Q: The target is the transcriptional coactivator p15 (PC4) C-terminal domain-containing protein from Rhodobacterales.

Target sequence: MTHQPIHKIRLGLITATIWDNDGFYSVDLSRSYRDKDGNWQNTATFSQADLLNIAKCAERAEIWISRKTHAAQ

Starting antibody Fv, numbered sequentially along each chain: VH: QVQLVQSGAEVKKPGSSVKVSCKASGGSFSNIGFSWVRQAPGQGLEWMGRIIPLYGDTNYAQKFQGRVTITADKSTSTAYMELSSLRSEDTAVYYCARIALVDLGPPKIVIMDVWGQGTAVTVSS VL: DIQMTQSPSSLSASVGDRVTITCRASQSIDNRLSWYQQKPGKAPKLLIYAASNLQSGVPSRFSGSGSGTDFTLTITSLQPEDFATYYCQQTYDHTRTFGQGTKVEIK

Here is the predicted structure of the unmutated complex.
Amino acid sequence: MTHQPIHKIRLGLITATIWDNDGFYSVDLSRSYRDKDGNWQNTATFSQADLLNIAKCAERAEIWISRKTHAAQ
Amino acid sequence: QVQLVQSGAEVKKPGSSVKVSCKASGGSFSNIGFSWVRQAPGQGLEWMGRIIPLYGDTNYAQKFQGRVTITADKSTSTAYMELSSLRSEDTAVYYCARIALVDLGPPKIVIMDVWGQGTAVTVSS
Amino acid sequence: DIQMTQSPSSLSASVGDRVTITCRASQSIDNRLSWYQQKPGKAPKLLIYAASNLQSGVPSRFSGSGSGTDFTLTITSLQPEDFATYYCQQTYDHTRTFGQGTKVEIK
């Protein structure tokens, strides 16, 4: 397989995608929505209604990375 | 701006160990890792392993697994490479190189963009 | 480990020539390939990363191309200071394997 995310966290339409960059971790936060044609798309623009789910996804992502890197020590 | 300064040349006997240091200065230390690469006389570059000091995470090339130990001291921005059970074929220049990230989309690109001056290690009886 | 095979092992060329060096991976590495220049007695210098991206401060006569298993480094007007050995390196997995090197001599 080519490079793939090491983990994903989803709350409703919010996804935190965790990448392993040779041991350096990065996180993409996105919101899924339907466009005018009915196709699913992703955006990094969030409404007020999304903010609590964004915060929770970010918290869970941080915990996941911390556990991963703590175990490696 | 970032510079890597390595410890000086060493002469070692077979069966002993060598520990080479690599101090980073001049720049941000966040998201910095250290790779170790050696080069025997007249030969090519050989990747040995790396550490990510923030996490203490290491990976070693299979050839060196069991003989190499890479460590770091985050407070001094210094990485160390120790090679044990030395043989004459371990005679080489040992380089450290900084590991950095470039964002070209996920996953990010890992590069080795800054290199130390090299440490000559000679193993002879 | 992913094997990296460079060719040729050495070449001689004149100032102003176009020089091409190839690198083949034993499996697909996408674009995860770096090129280095090393002059005698000096540490290697990063030239190109992600197959085709020129590192800051590297002259534009250097370029890289390829993806998957086959990669090339091109110098489009060889200069006297380009006398060096060139290495490819896969940056796809943790083993970070180097090619054997290509020595370029200027005549």

A: All structures and binding effects here are model predictions, not laboratory measurements.

Q: The first candidate has heavy-chain R50S and P106A. R50 forms a salt bridge with target D22 and hydrogen-bonds to its backbone, while P106 rests on target W19. Is there any binding penalty?

A: Yes, a penalty is predicted, so the starting design remains the running best. The candidate cannot be placed reliably, but serine cannot form a salt bridge, and alanine probably covers less of the tryptophan.

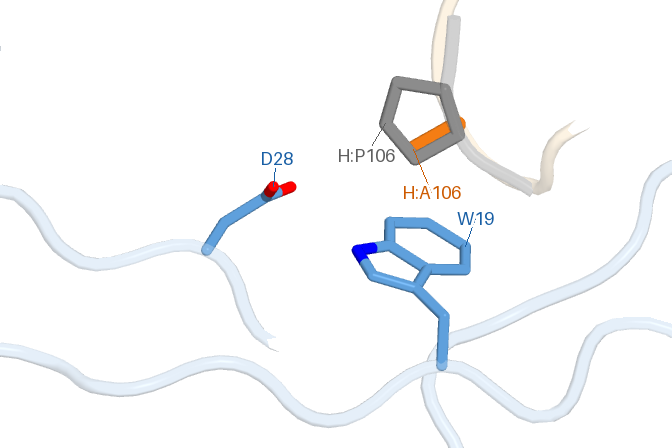
Heavy-chain P106A near target W19 and D28, with the old side chain gray, the new one orange and target residues blue. Dashes in these pictures mark polar contacts in a single prediction; the description keeps to bonds found in a majority of the models.

Q: Take heavy-chain L101K and K108T with light-chain Y92N. The old residues touch target F24, N21 and H3 respectively, K108 also through a backbone hydrogen bond. Would this bind more strongly or more weakly?

A: More weakly, the prediction suggests. Its contacts are uncertain, though charged lysine may be a poor substitute for leucine beside a phenylalanine ring.

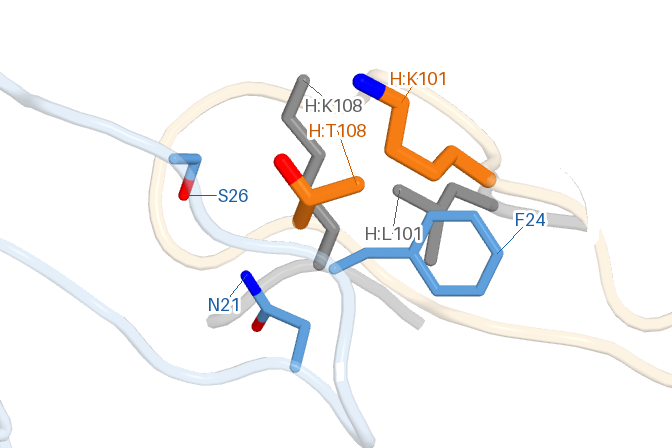
Heavy-chain K108T and L101K with target N21, F24 and S26.

Q: Heavy-chain Y55 lies against target Y25 and T69, its backbone bonding to Q73. Light-chain Y92 touches target H3, and light-chain H94 hydrogen-bonds to target D22. How do Y55I, Y92K and H94I together change binding?

A: They erode predicted binding. No dependable structure emerges; losing the broad Y55 ring or the H94 hydrogen bond could contribute.

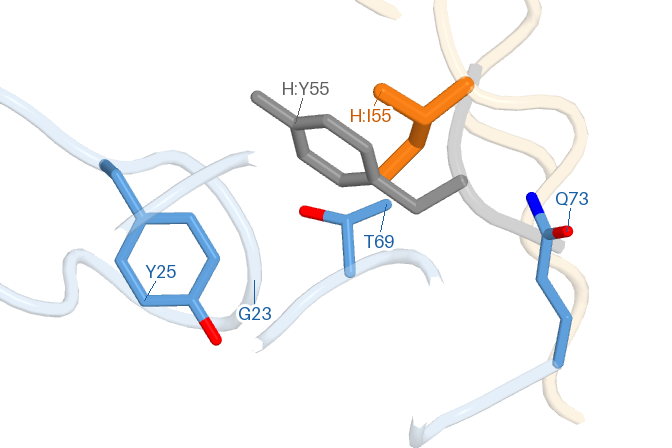
Heavy-chain Y55I with target G23, Y25, T69 and Q73.

Q: Any penalty from heavy-chain R50K, I99V and L101D? R50 pairs with target D22, and the other two sit against target F24.

A: Yes, the model expects one, without settling on a pose. Lysine and valine shorten the reach, and aspartate puts charge by a nonpolar ring; any of these might hurt.

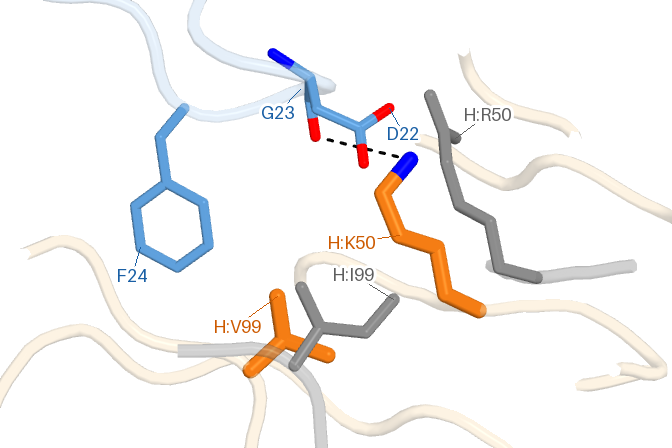
Heavy-chain R50K and I99V with target D22, G23 and F24.

Q: Heavy-chain N31 grazes target F24, and light-chain Y92 rests on target H3. Would N31V with Y92L be a stronger or weaker candidate?

A: Neither; predicted binding seems equivalent, so the starting design stays. V31 makes no lasting contact, and L92 only brushes target D22. Heavy-chain Y55 gains a hydrogen bond to the backbone of target Y25, while heavy-chain R50 loses its bond to that of target D22. These changes may cancel out.

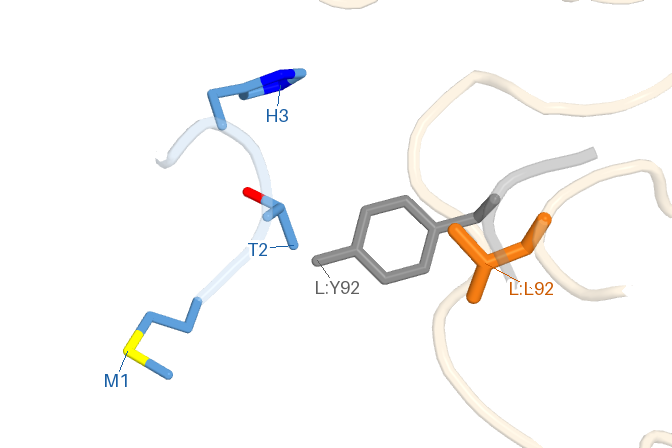
Light-chain Y92L with target M1, T2 and H3.

Q: Explain briefly how heavy-chain I32N with light-chain H94R changes binding. I32 skims target F24, while H94 touches and hydrogen-bonds to target D22.

A: The pair boosts predicted binding and becomes the running best. N32 still skims target F24, and R94 only grazes target D22, so the contacts do not explain the gain. Positive charge near that acidic residue might help.

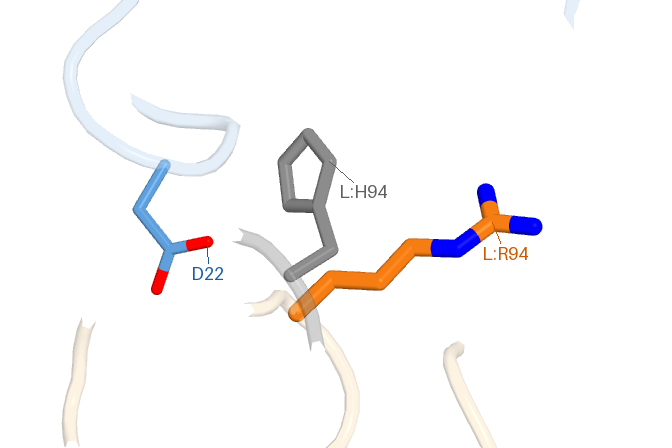
Light-chain H94R with target D22.

Q: Is there a penalty for adding heavy-chain G33Q and Y55P with light-chain R96Q? G33 brushes target F24, Y55 engages target Y25, T69 and Q73, and R96 forms a salt bridge with target D22.

A: Yes, a large predicted penalty, with no trustworthy pose. Proline removes the aromatic ring and constrains the backbone, Q96 lacks the charge, and Q33 may crowd its neighbors. Their effects cannot be separated.

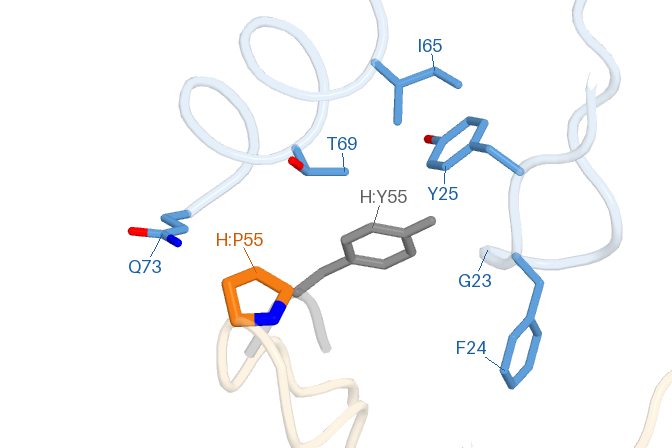
Heavy-chain Y55P, laid onto the earlier design's pose, near target Y25, I65, T69 and Q73.

Q: Heavy-chain R50 now only grazes target D22 and G23, while heavy-chain L101 lies against target N21 and F24. Is R50G with L101I stronger or weaker?

A: Weaker in the model, and its placement is unclear. Glycine might loosen the antibody locally, and isoleucine, branching closer to the backbone, may fit less well than leucine.

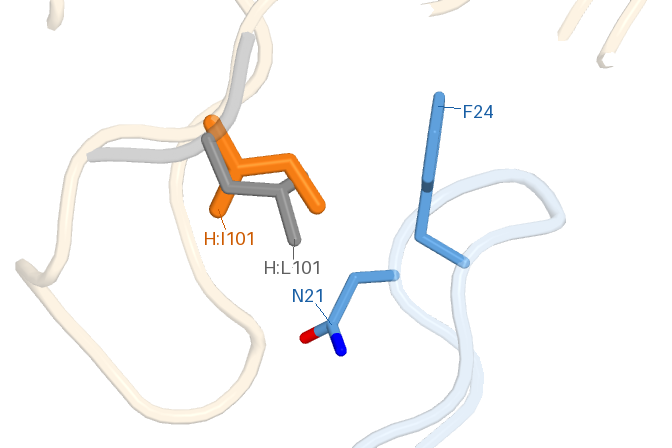
Heavy-chain L101I with target N21 and F24.

Q: What do heavy-chain L101N and P107V do to binding? L101 meets target N21 and F24, and P107 meets target H3 and W19.

A: They sharply erode predicted binding. The new contacts are unresolved, but asparagine makes a nonpolar position polar, and losing proline may unsettle the shape of CDR-H3.

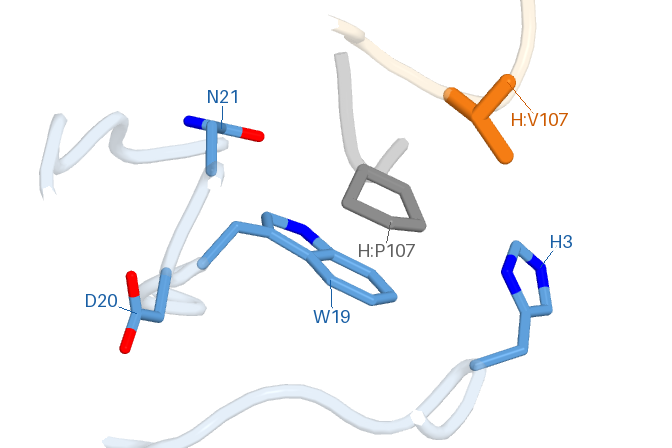
Heavy-chain P107V, laid onto the earlier design's pose, with target H3, W19, D20 and N21.

Q: Any binding cost from heavy-chain Y55Q and I99K? Y55 contacts target Y25, T69 and Q73, and I99 touches target F24.

A: Yes, a cost is computed, again without a reliable structure. Glutamine lacks tyrosine's broad ring, and lysine's charge is probably unwelcome beside target F24.

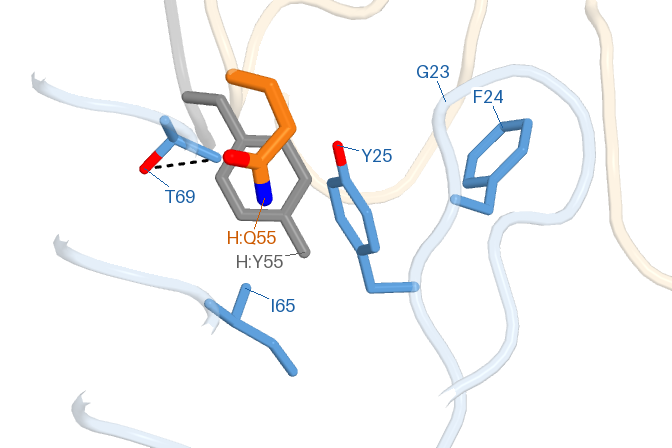
Heavy-chain Y55Q with target G23, F24, Y25, I65 and T69.

Q: Consider heavy-chain I99M, V102I and P106R. I99 touches target F24, V102 has no stable contact, and P106 rests on target W19. Stronger or weaker?

A: Stronger, by prediction, and all three edits join the running best. R106 keeps the contact with target W19 and adds a salt bridge to D28. M99 only brushes target D22 and F24, and I102 stays unengaged. Heavy-chain P107 and V110 gain contacts with target N21 and F24 respectively, and light-chain R94 settles against target D22. Arginine plausibly helps by lying along the tryptophan while reaching the aspartate, although no candidate tests it alone.

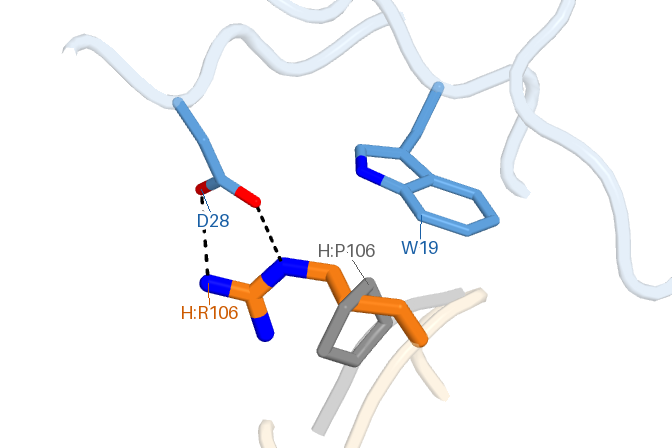
Heavy-chain P106R with target W19 and D28.

Q: How does binding change with heavy-chain D57S and light-chain Y92R? D57 has no steady partner on the target; Y92 now touches target M1 and hydrogen-bonds to its backbone.

A: Modelled binding improves, making this the running best. S57 remains unengaged and R92 just grazes target M1, but heavy-chain R50 regains its salt bridge with target D22. Both edits make the antibody more positive, which may suit this aspartate-rich site.

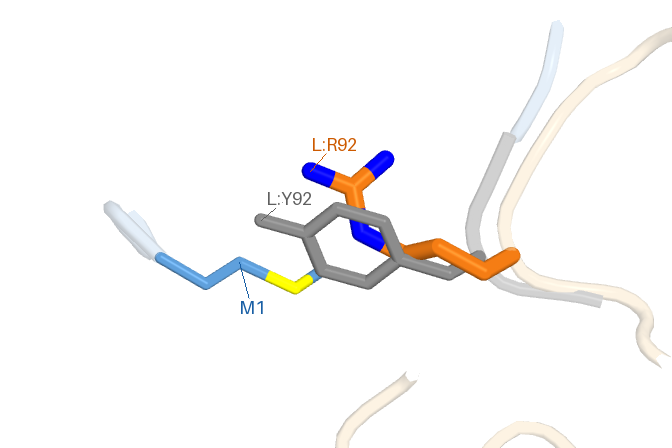
Light-chain Y92R with target M1.

Q: Any penalty from heavy-chain I52Y and Y55V with light-chain D93T? I52 sits on target G23 and F24, and D93 skims target D22. Y55 contacts target Y25, T69 and Q73, now also bonding to the Y25 backbone.

A: Yes, a severe one is predicted. Y52 touches target D22 and F24 and hydrogen-bonds to D22, but V55 and T93 hold no lasting contact. Light-chain R92 gains target H3, while heavy-chain V110 loses target D22 and F24. Valine is probably too short to replace tyrosine, and the bulkier Y52 may displace V110.

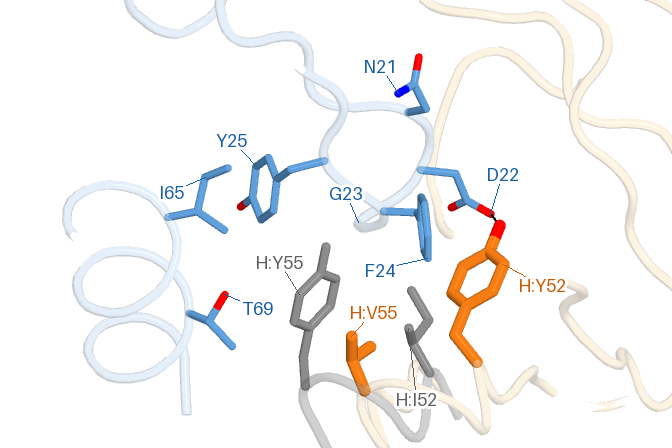
Heavy-chain Y55V and I52Y with target D22, G23, F24, Y25 and T69.

Q: Heavy-chain K108 touches target N21 and bonds to it through its own backbone; heavy-chain V110 meets target D22 and F24. Would K108Y with V110Y be stronger or weaker?

A: Much weaker, the model suggests. Those contacts survive, and Y108 adds target F24 and S26. Heavy-chain L54 and Y55 also reach target F24, and light-chain R94 bonds to target Y25. However, heavy-chain I52, L101 and P107 lose target F24, N21 and H3 respectively. The two large rings may distort the fit despite adding contacts.

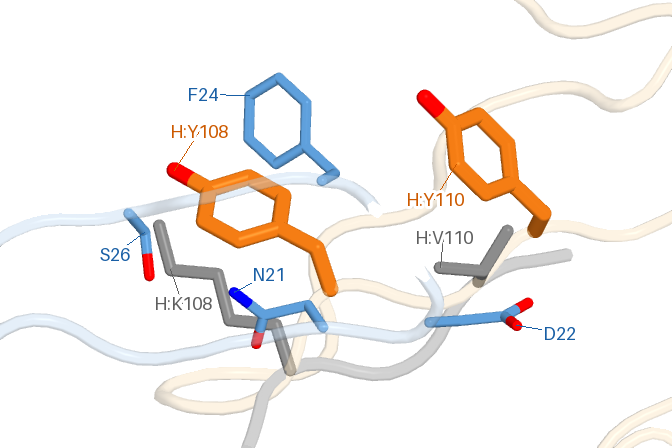
Heavy-chain K108Y and V110Y with target N21, D22, F24 and S26.

Q: Describe the effect of heavy-chain R106W and K108P with light-chain R32L. R106 engages target W19 and D28, K108 bonds to target N21, and R32 brushes target H3.

A: Predicted binding falls steeply. W106 still touches target W19 and P108 target N21, but the salt bridge and backbone hydrogen bond disappear. L32 has no stable contact, and heavy-chain P107 loses target W19 and N21. Tryptophan has no charge and proline no backbone NH, which likely explains the missing bonds.

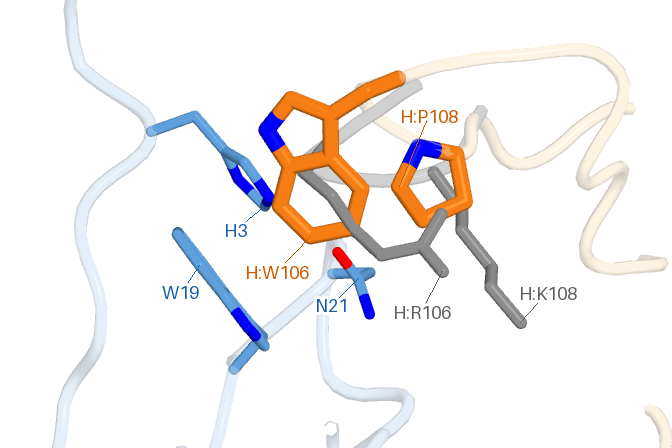
Heavy-chain R106W and K108P with target H3, W19 and N21, the old binder laid onto the new pose.

Q: Do heavy-chain G33A and Y55T with light-chain R94K carry a penalty? G33 grazes target F24, Y55 holds target Y25, T69 and Q73, and R94 touches target D22 and forms a salt bridge with D20.

A: Yes, a penalty is expected. K94 preserves both interactions, A33 rests on target F24, and light-chain R92 gains target H3. Yet T55 merely brushes target Q73, and heavy-chain V110 loses target D22 and F24. Losing the tyrosine seems the likeliest cause, though it is not isolated.

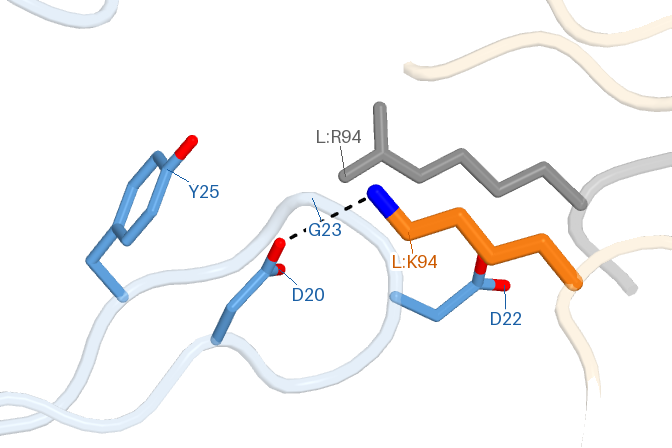
Light-chain R94K with target D20, D22, G23 and Y25.

Q: Is heavy-chain P107Q with light-chain D30I a stronger or weaker candidate? P107 nestles against target H3, W19 and N21, and D30 touches target M1.

A: Far weaker in the prediction. I30 keeps target M1, but Q107 has no steady contact. Heavy-chain R106 loses target W19 and D28, and heavy-chain K108 loses its bond to target N21 while gaining contact with S26. Proline probably holds its neighbors in position.

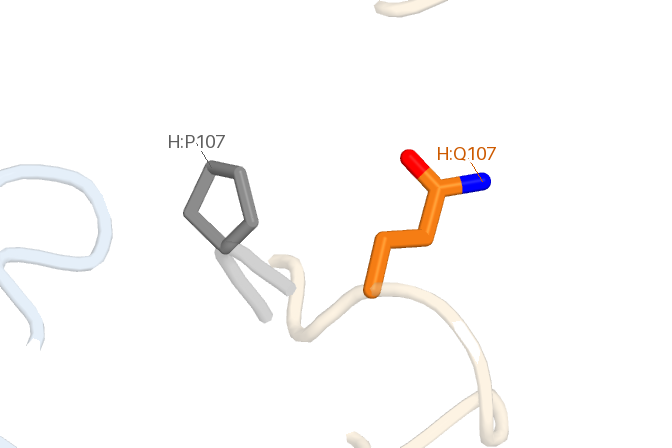
Heavy-chain P107Q, with the old binder laid onto the new pose and no target residue close enough to draw.

Q: Which design is best overall?

A: The one carrying heavy-chain I32N, D57S, I99M, V102I and P106R with light-chain Y92R and H94R. Its predicted binding is far better than the starting design's, with moderate confidence in the interface.

Its sequence is: VH: QVQLVQSGAEVKKPGSSVKVSCKASGGSFSNNGFSWVRQAPGQGLEWMGRIIPLYGSTNYAQKFQGRVTITADKSTSTAYMELSSLRSEDTAVYYCARMALIDLGRPKIVIMDVWGQGTAVTVSS VL: DIQMTQSPSSLSASVGDRVTITCRASQSIDNRLSWYQQKPGKAPKLLIYAASNLQSGVPSRFSGSGSGTDFTLTITSLQPEDFATYYCQQTRDRTRTFGQGTKVEIK

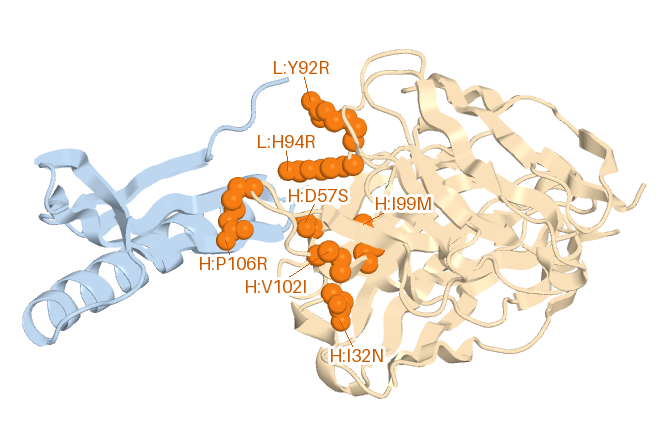
The final complex, with the target pale blue, the binder pale orange and side chains that differ from the start as orange spheres.

Q: What does this target want from a binder?

A: The predictions favor positive side chains facing its aspartates: heavy-chain R50 and light-chain R96 at target D22, light-chain R94 at target D20, and heavy-chain R106 at target D28, alongside W19. Around target F24 they favor modest nonpolar side chains, as in heavy-chain I52, L101 and V110. They also favor heavy-chain Y55 for its ring and hydrogen bonding at target Y25, heavy-chain P107 for loop shape, and a backbone at heavy-chain 108 that can bond to target N21.

Because the edits come in groups, the lessons for single positions are inferences. In the heavy chain, the predictions argue against shrinking R50 or Y55, putting polar or charged residues at 101, replacing P107, placing proline at 108, or installing tyrosines at both 108 and 110.